# A helical minibinder at the surface of a DUF4258 protein

## The target and its site

The target is a DUF4258 domain-containing protein from Micrococcaceae, possibly represented here by a single domain. Its partner is an 87-residue minibinder.

Target sequence: MVINFTTSAARHGISEEDALYAATHAVEKKPIIDRRGNKALLFIGPPHGQTDRLIEVIASFDGKDFLIYHAIDTGKRK

Starting binder sequence: SLLKKFKKLKKKVKKKPSDEIIEYLEGLEKLVEAMEKFIKRKIKKLKKTKGKNPKKIKEEIKDFKEFFAEIIEVFVEILEEMIEAQE

The site spans a helical stretch of the target (L20, A23, T24, H25), a set of strands (including K29, P31, K39, A40, L41, F43, F61 and F66), and loop residues near the N-terminus and at D62 and G63. The binder faces it with helices 2 and 3. All structures and binding effects described here are computed predictions, not laboratory measurements. Each trial modifies the best design so far and is compared with it.

## The target's helical edge and N-terminus

The predicted consequence of the first trial, D63N, is strengthened binding. On binder helix 3, the aspartate rests against target T24; the asparagine keeps that contact and adds a hydrogen bond to target H25. A neutral amide can both donate and accept hydrogen bonds, which may suit this edge better than a carboxylate does. D63N is carried forward.

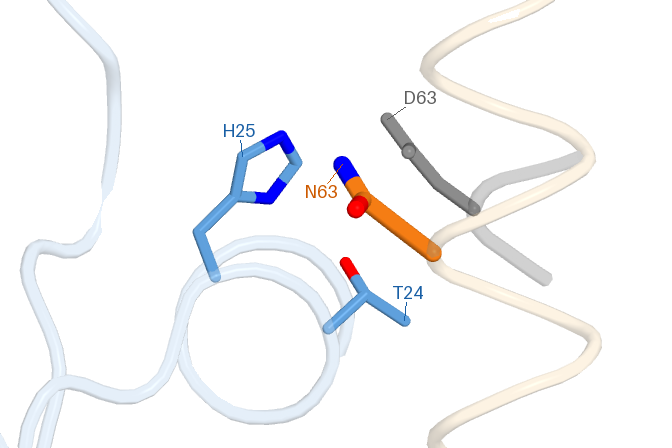
D63N beside target T24 and H25, with the old side chain in gray, the new one in orange and target residues in blue. The close-ups each come from a single predicted structure, whose polar contacts are dashed; the description keeps to bonds found in a majority of the models.

Variant G27N/F38D behaves in the model as a compromised binder. On helix 2, N27 hydrogen-bonds to the backbone of target G63, which the glycine only grazed, while D38 exchanges the phenylalanine's contact with target I3 for contacts with M1 and V2, including a backbone hydrogen bond. Binder L31 and M35 lose target M1 and F66, respectively. The new polar bonds may not repay the lost hydrophobic packing, although neither substitution is tested alone. Both are dropped.

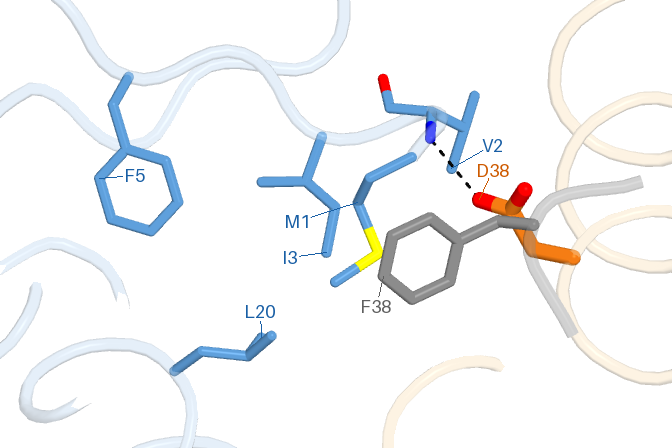
F38D with target M1, V2, I3, F5 and L20.

## The strands around L41 and F66

The predicted affinity of the V74Y variant, set against the best design so far, comes out ahead. From helix 3, valine reaches only target L41, whereas tyrosine extends across P31, A40 and L41. The broad ring plausibly covers more of the strand surface, outweighing a lost contact between binder F75 and target F66. V74Y is retained.

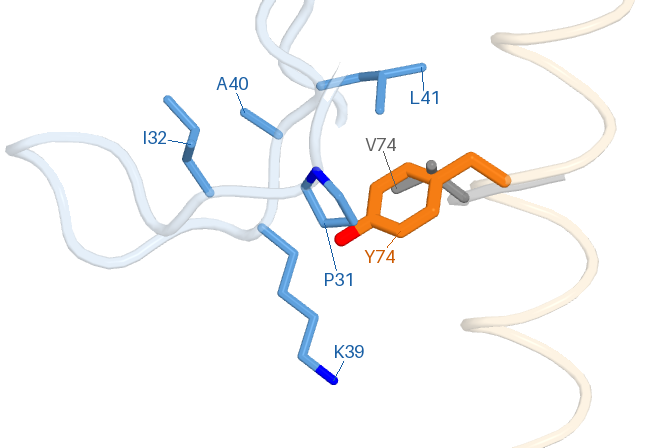
V74Y with target P31, I32, K39, A40 and L41.

In a word, the prediction for M35F/V76L is better. On helix 2, F35 keeps the methionine's contact with target F66 and also reaches I3, while position 76 on helix 3 has no steady target contact with either side chain. An aromatic bridge between hydrophobic residues is a reasonable explanation, but leucine could also help by favoring the helix. Both substitutions are kept.

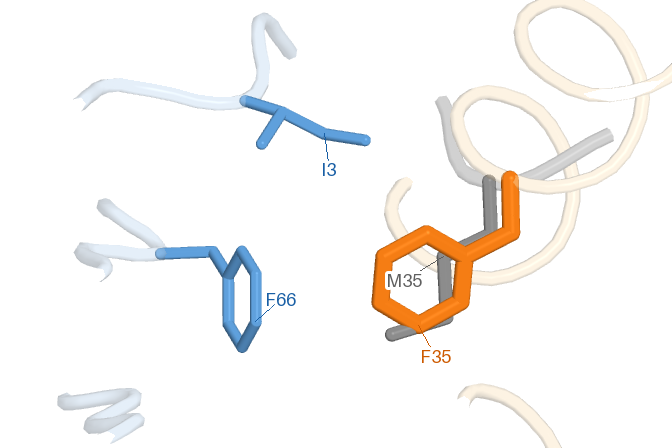
M35F with target I3 and F66.

In the I71V variant, computed recognition of the target is about equal to that of the best design so far. Either side chain on helix 3 touches target F66, so the loss of a methyl group seems tolerable while the position stays hydrophobic. The design keeps I71.

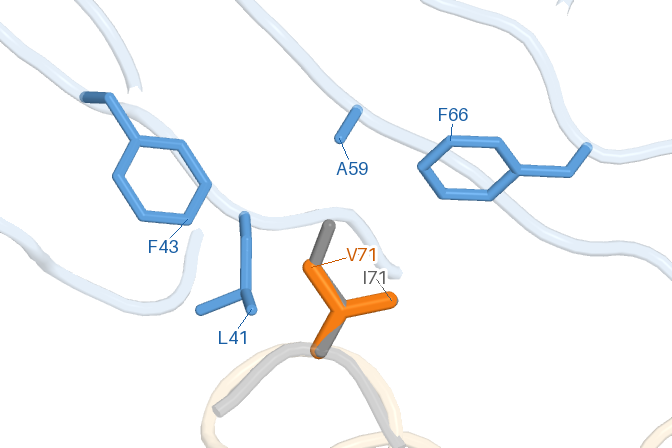
I71V with target L41, F43, A59 and F66.

## The F61 and P31 patches and the binder's periphery

If E20K were made, binding would probably be untouched, according to the model. This helix 2 position makes no lasting contact with the target before or after, which likely explains why reversing its charge matters so little. The substitution is not adopted.

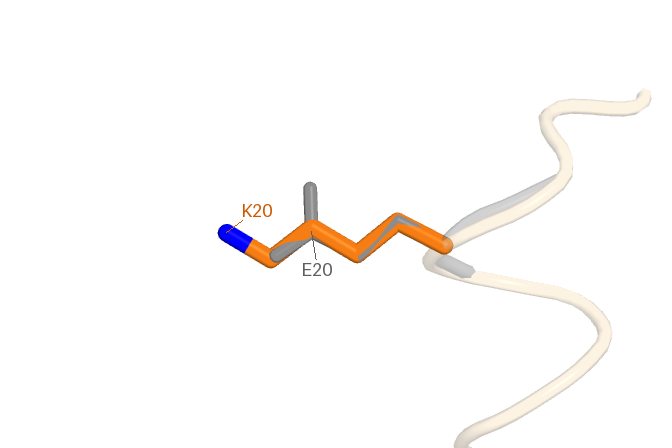
E20K, with no target residue close enough to be drawn.

The expected consequence of F75N is preserved binding. The phenylalanine on helix 3 lies against target S60 and F61, and the asparagine retains only F61, while binder Y74 gains target K39. Despite its size, the ring at position 75 appears dispensable. The best design so far is unchanged.

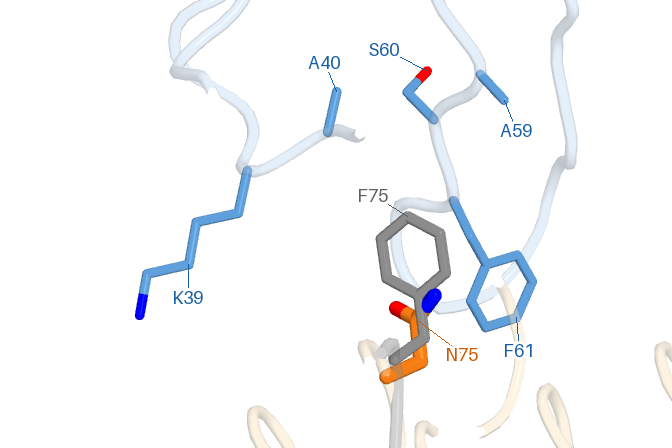
F75N with target K39, A40, A59, S60 and F61.

Variant F35I/Y74A is modelled as a severely compromised binder. I35 loses the ring's contacts with target I3 and F66, and A74 keeps L41 but no longer reaches P31 or A40. New hydrogen bonds elsewhere, to target H25 and the F61 backbone, evidently do not compensate. Packing shrinks at both positions, so the loss cannot be assigned to either, and the pair is discarded.

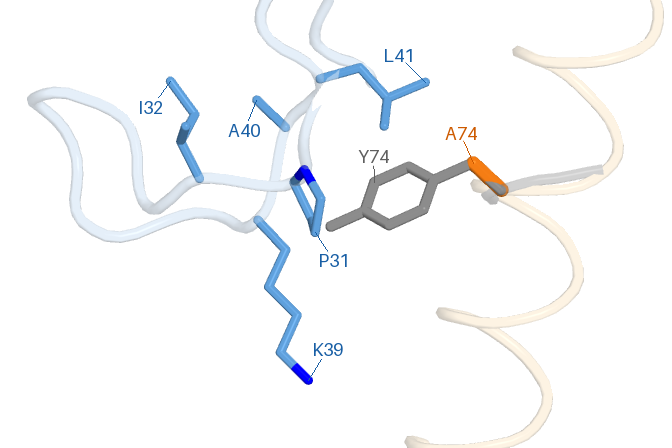
Y74A with target P31, I32, K39, A40 and L41.

The computed affinity of V32H comes out about even with the best design so far. Neither valine nor histidine engages the target steadily from this helix 2 position, consistent with a side chain lying outside the interface. V32 stays.

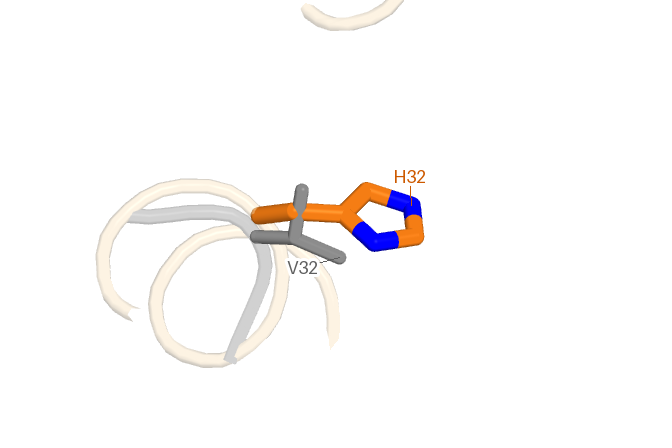
V32H, with no target residue near enough to appear.

Put briefly, the prediction for I71V/Y74L is far worse. V71 still touches target F66, but L74 holds only L41, and the binder shifts on the target, losing contacts with M1 and D62. Because I71V alone is about neutral, removal of the tyrosine is the likelier cause, although the two changes may interact. Neither is kept.

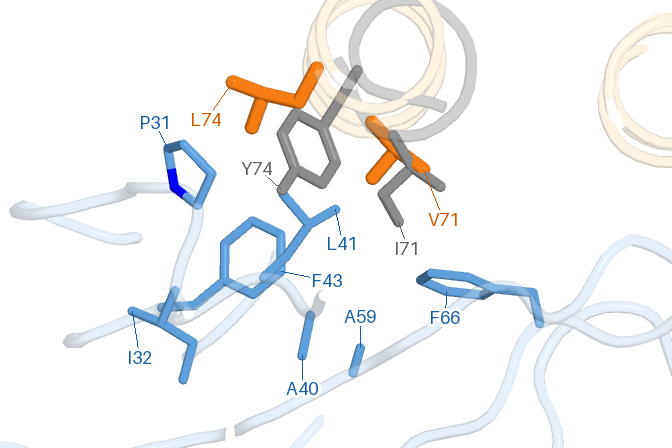
I71V/Y74L with target P31, I32, A40, L41, F43, A59 and F66.

In the F35M/Y74L variant, predicted recognition is far poorer than in the best design so far. M35 keeps target F66 but loses I3, and L74 touches A40 and L41 but misses P31. Lost contact with P31 recurs whenever alanine or leucine replaces the tyrosine, suggesting that hydrophobicity without the ring's reach is insufficient. This pair is also set aside.

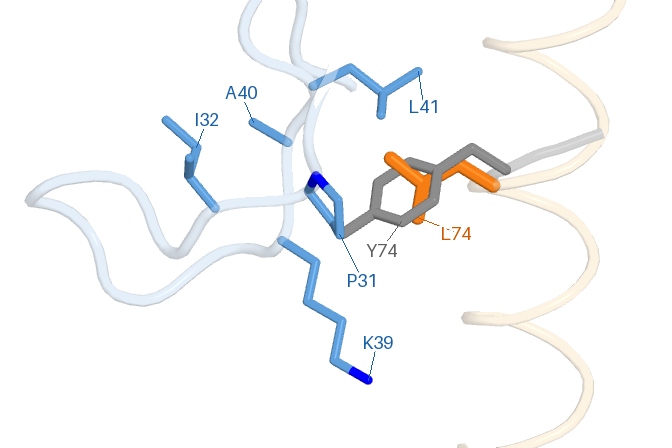
Y74L with target P31, I32, K39, A40 and L41.

With K16L/F75Q, binding is expected to improve. Position 16, in a binder loop, has no stable target contact in either form, and Q75 keeps target F61 while giving up S60. Elsewhere, binder N63 settles against target T24 and H25 and binder F38 gains V2, while other contacts lapse, including that of binder F35 with target I3. These mixed changes do not clearly explain the gain or show which substitution supplies it. Both are carried forward.

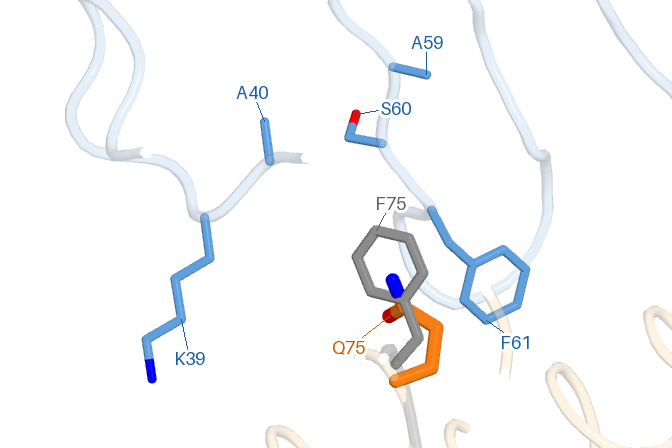
F75Q with target K39, A40, A59, S60 and F61.

## Along the face of binder helix 3

The predicted consequence of I71K is greatly weakened binding. Isoleucine sits against target F66, whereas the lysine variant cannot be placed reliably on the target, leaving its contacts unknown. Burying a charge among nonpolar strand residues is probably costly, which would fit the tolerance of valine here. I71 is retained.

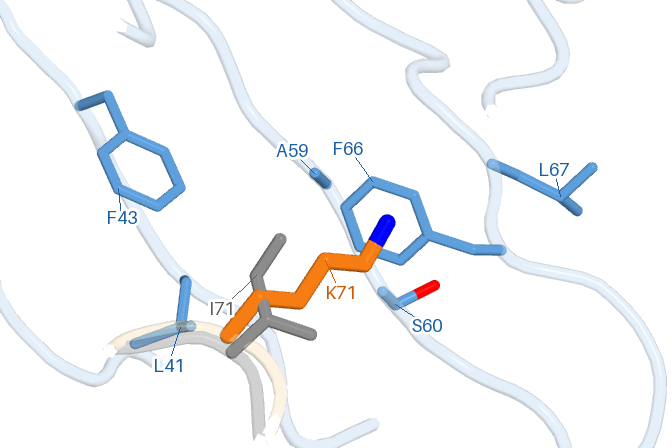
I71K, laid onto the earlier design's pose, with target L41, F43, A59 and F66.

Variant F67D/E81Q behaves computationally as a badly compromised binder. Beforehand, binder F67 contacts target A23, T24, F43 and F66, and binder E81 forms a salt bridge with target K39; afterward, no dependable binding arrangement emerges. Placing a carboxylate in a largely hydrophobic hollow is a plausible cause, but removing the charge at position 81 may contribute. Both are rejected.

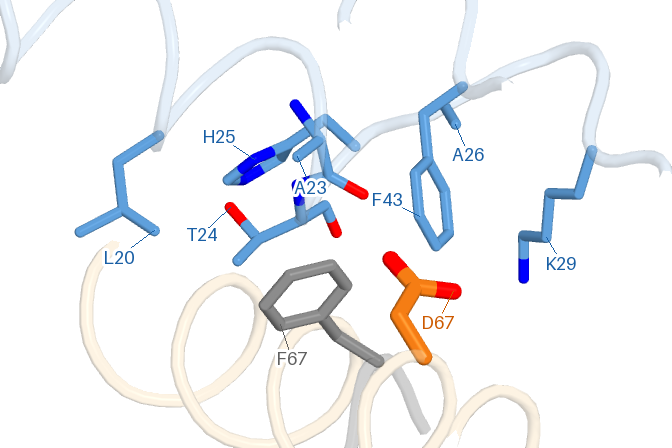
F67D, superimposed on the earlier design's pose, with target L20, A23, T24, K29 and F43.

The modelled affinity of Y74N/I78V comes out far behind the best design so far. N74 keeps target K39 and L41 but loses P31 and A40, while position 78 touches K39 with either side chain. The pattern again points toward the missing ring, though I78V is never tested alone. A new salt bridge from binder E77 to target K39 does not rescue the variant, which is dropped.

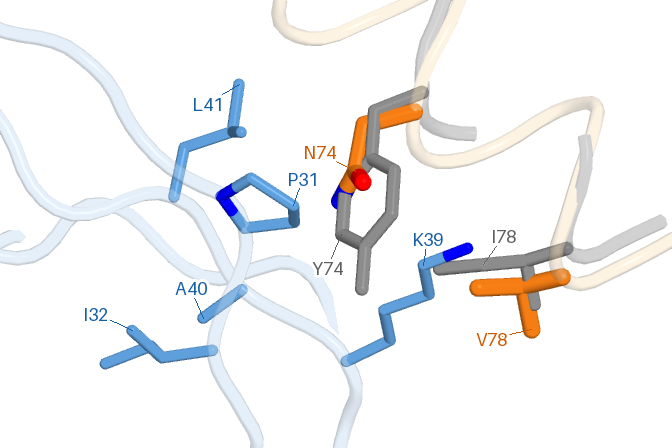
Y74N/I78V with target P31, I32, K39, A40 and L41.

In a word, the prediction for F64Y/F67N is worse. Y64 keeps target T24 but trades L20 for H25. N67 hydrogen-bonds to target K29 and the T24 backbone while losing A23, F43 and F66, and binder N63 loses its hydrogen bond to H25. Polar bonds again seem a poor exchange for hydrophobic burial, although the two substitutions cannot be separated. Neither is adopted.

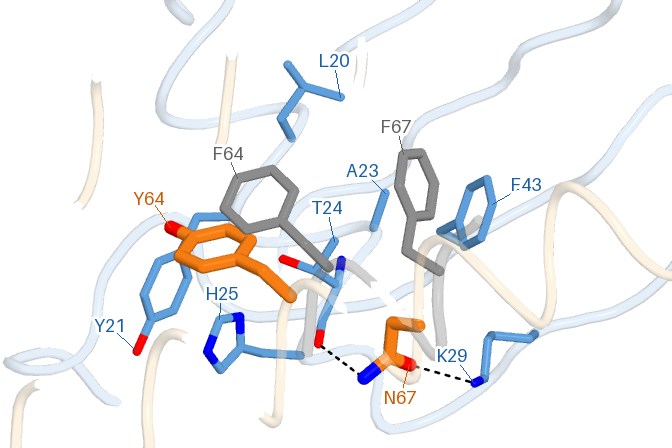
F64Y/F67N with target L20, A23, T24, H25, K29 and F43.

## The assembled interface

The overall best design carries K16L/M35F/D63N/V74Y/F75Q/V76L. It is predicted to bind far better than the starting design, and its interface is modelled with confidence.

Final binder sequence: SLLKKFKKLKKKVKKLPSDEIIEYLEGLEKLVEAFEKFIKRKIKKLKKTKGKNPKKIKEEIKNFKEFFAEIIEYQLEILEEMIEAQE

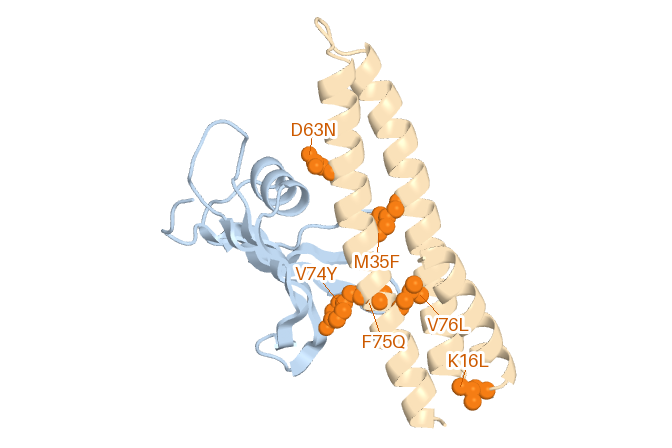
The whole final complex, with the target in pale blue, the binder in pale orange and side chains that differ from the start as orange spheres.

The predictions favor a hydrophobic, aromatic face on binder helix 3: tyrosine at 74 to span target P31, K39, A40 and L41, phenylalanine at 67 between the target's helix and strands, and isoleucine or valine at 71 against target F66. On helix 2, F35 and F38 meet target F66 and V2, though the evidence for them, as for F67, comes from paired substitutions. Binder Y24, L28 and L31 cover target F61, and binder F68 meets I3, but these positions are never varied.

Toward the edges, the favored design has a neutral amide at 63 to bond with target H25, and retains F64 against target L20 and T24 and the salt bridge from E81 to target K39. Position 75 accepts a polar amide, and positions 20 and 32 are indifferent to the changes tried. The predictions argue against charge at 67 or 71, smaller side chains at 74, and giving up aromatic packing at 38 or 67 in return for hydrogen bonds.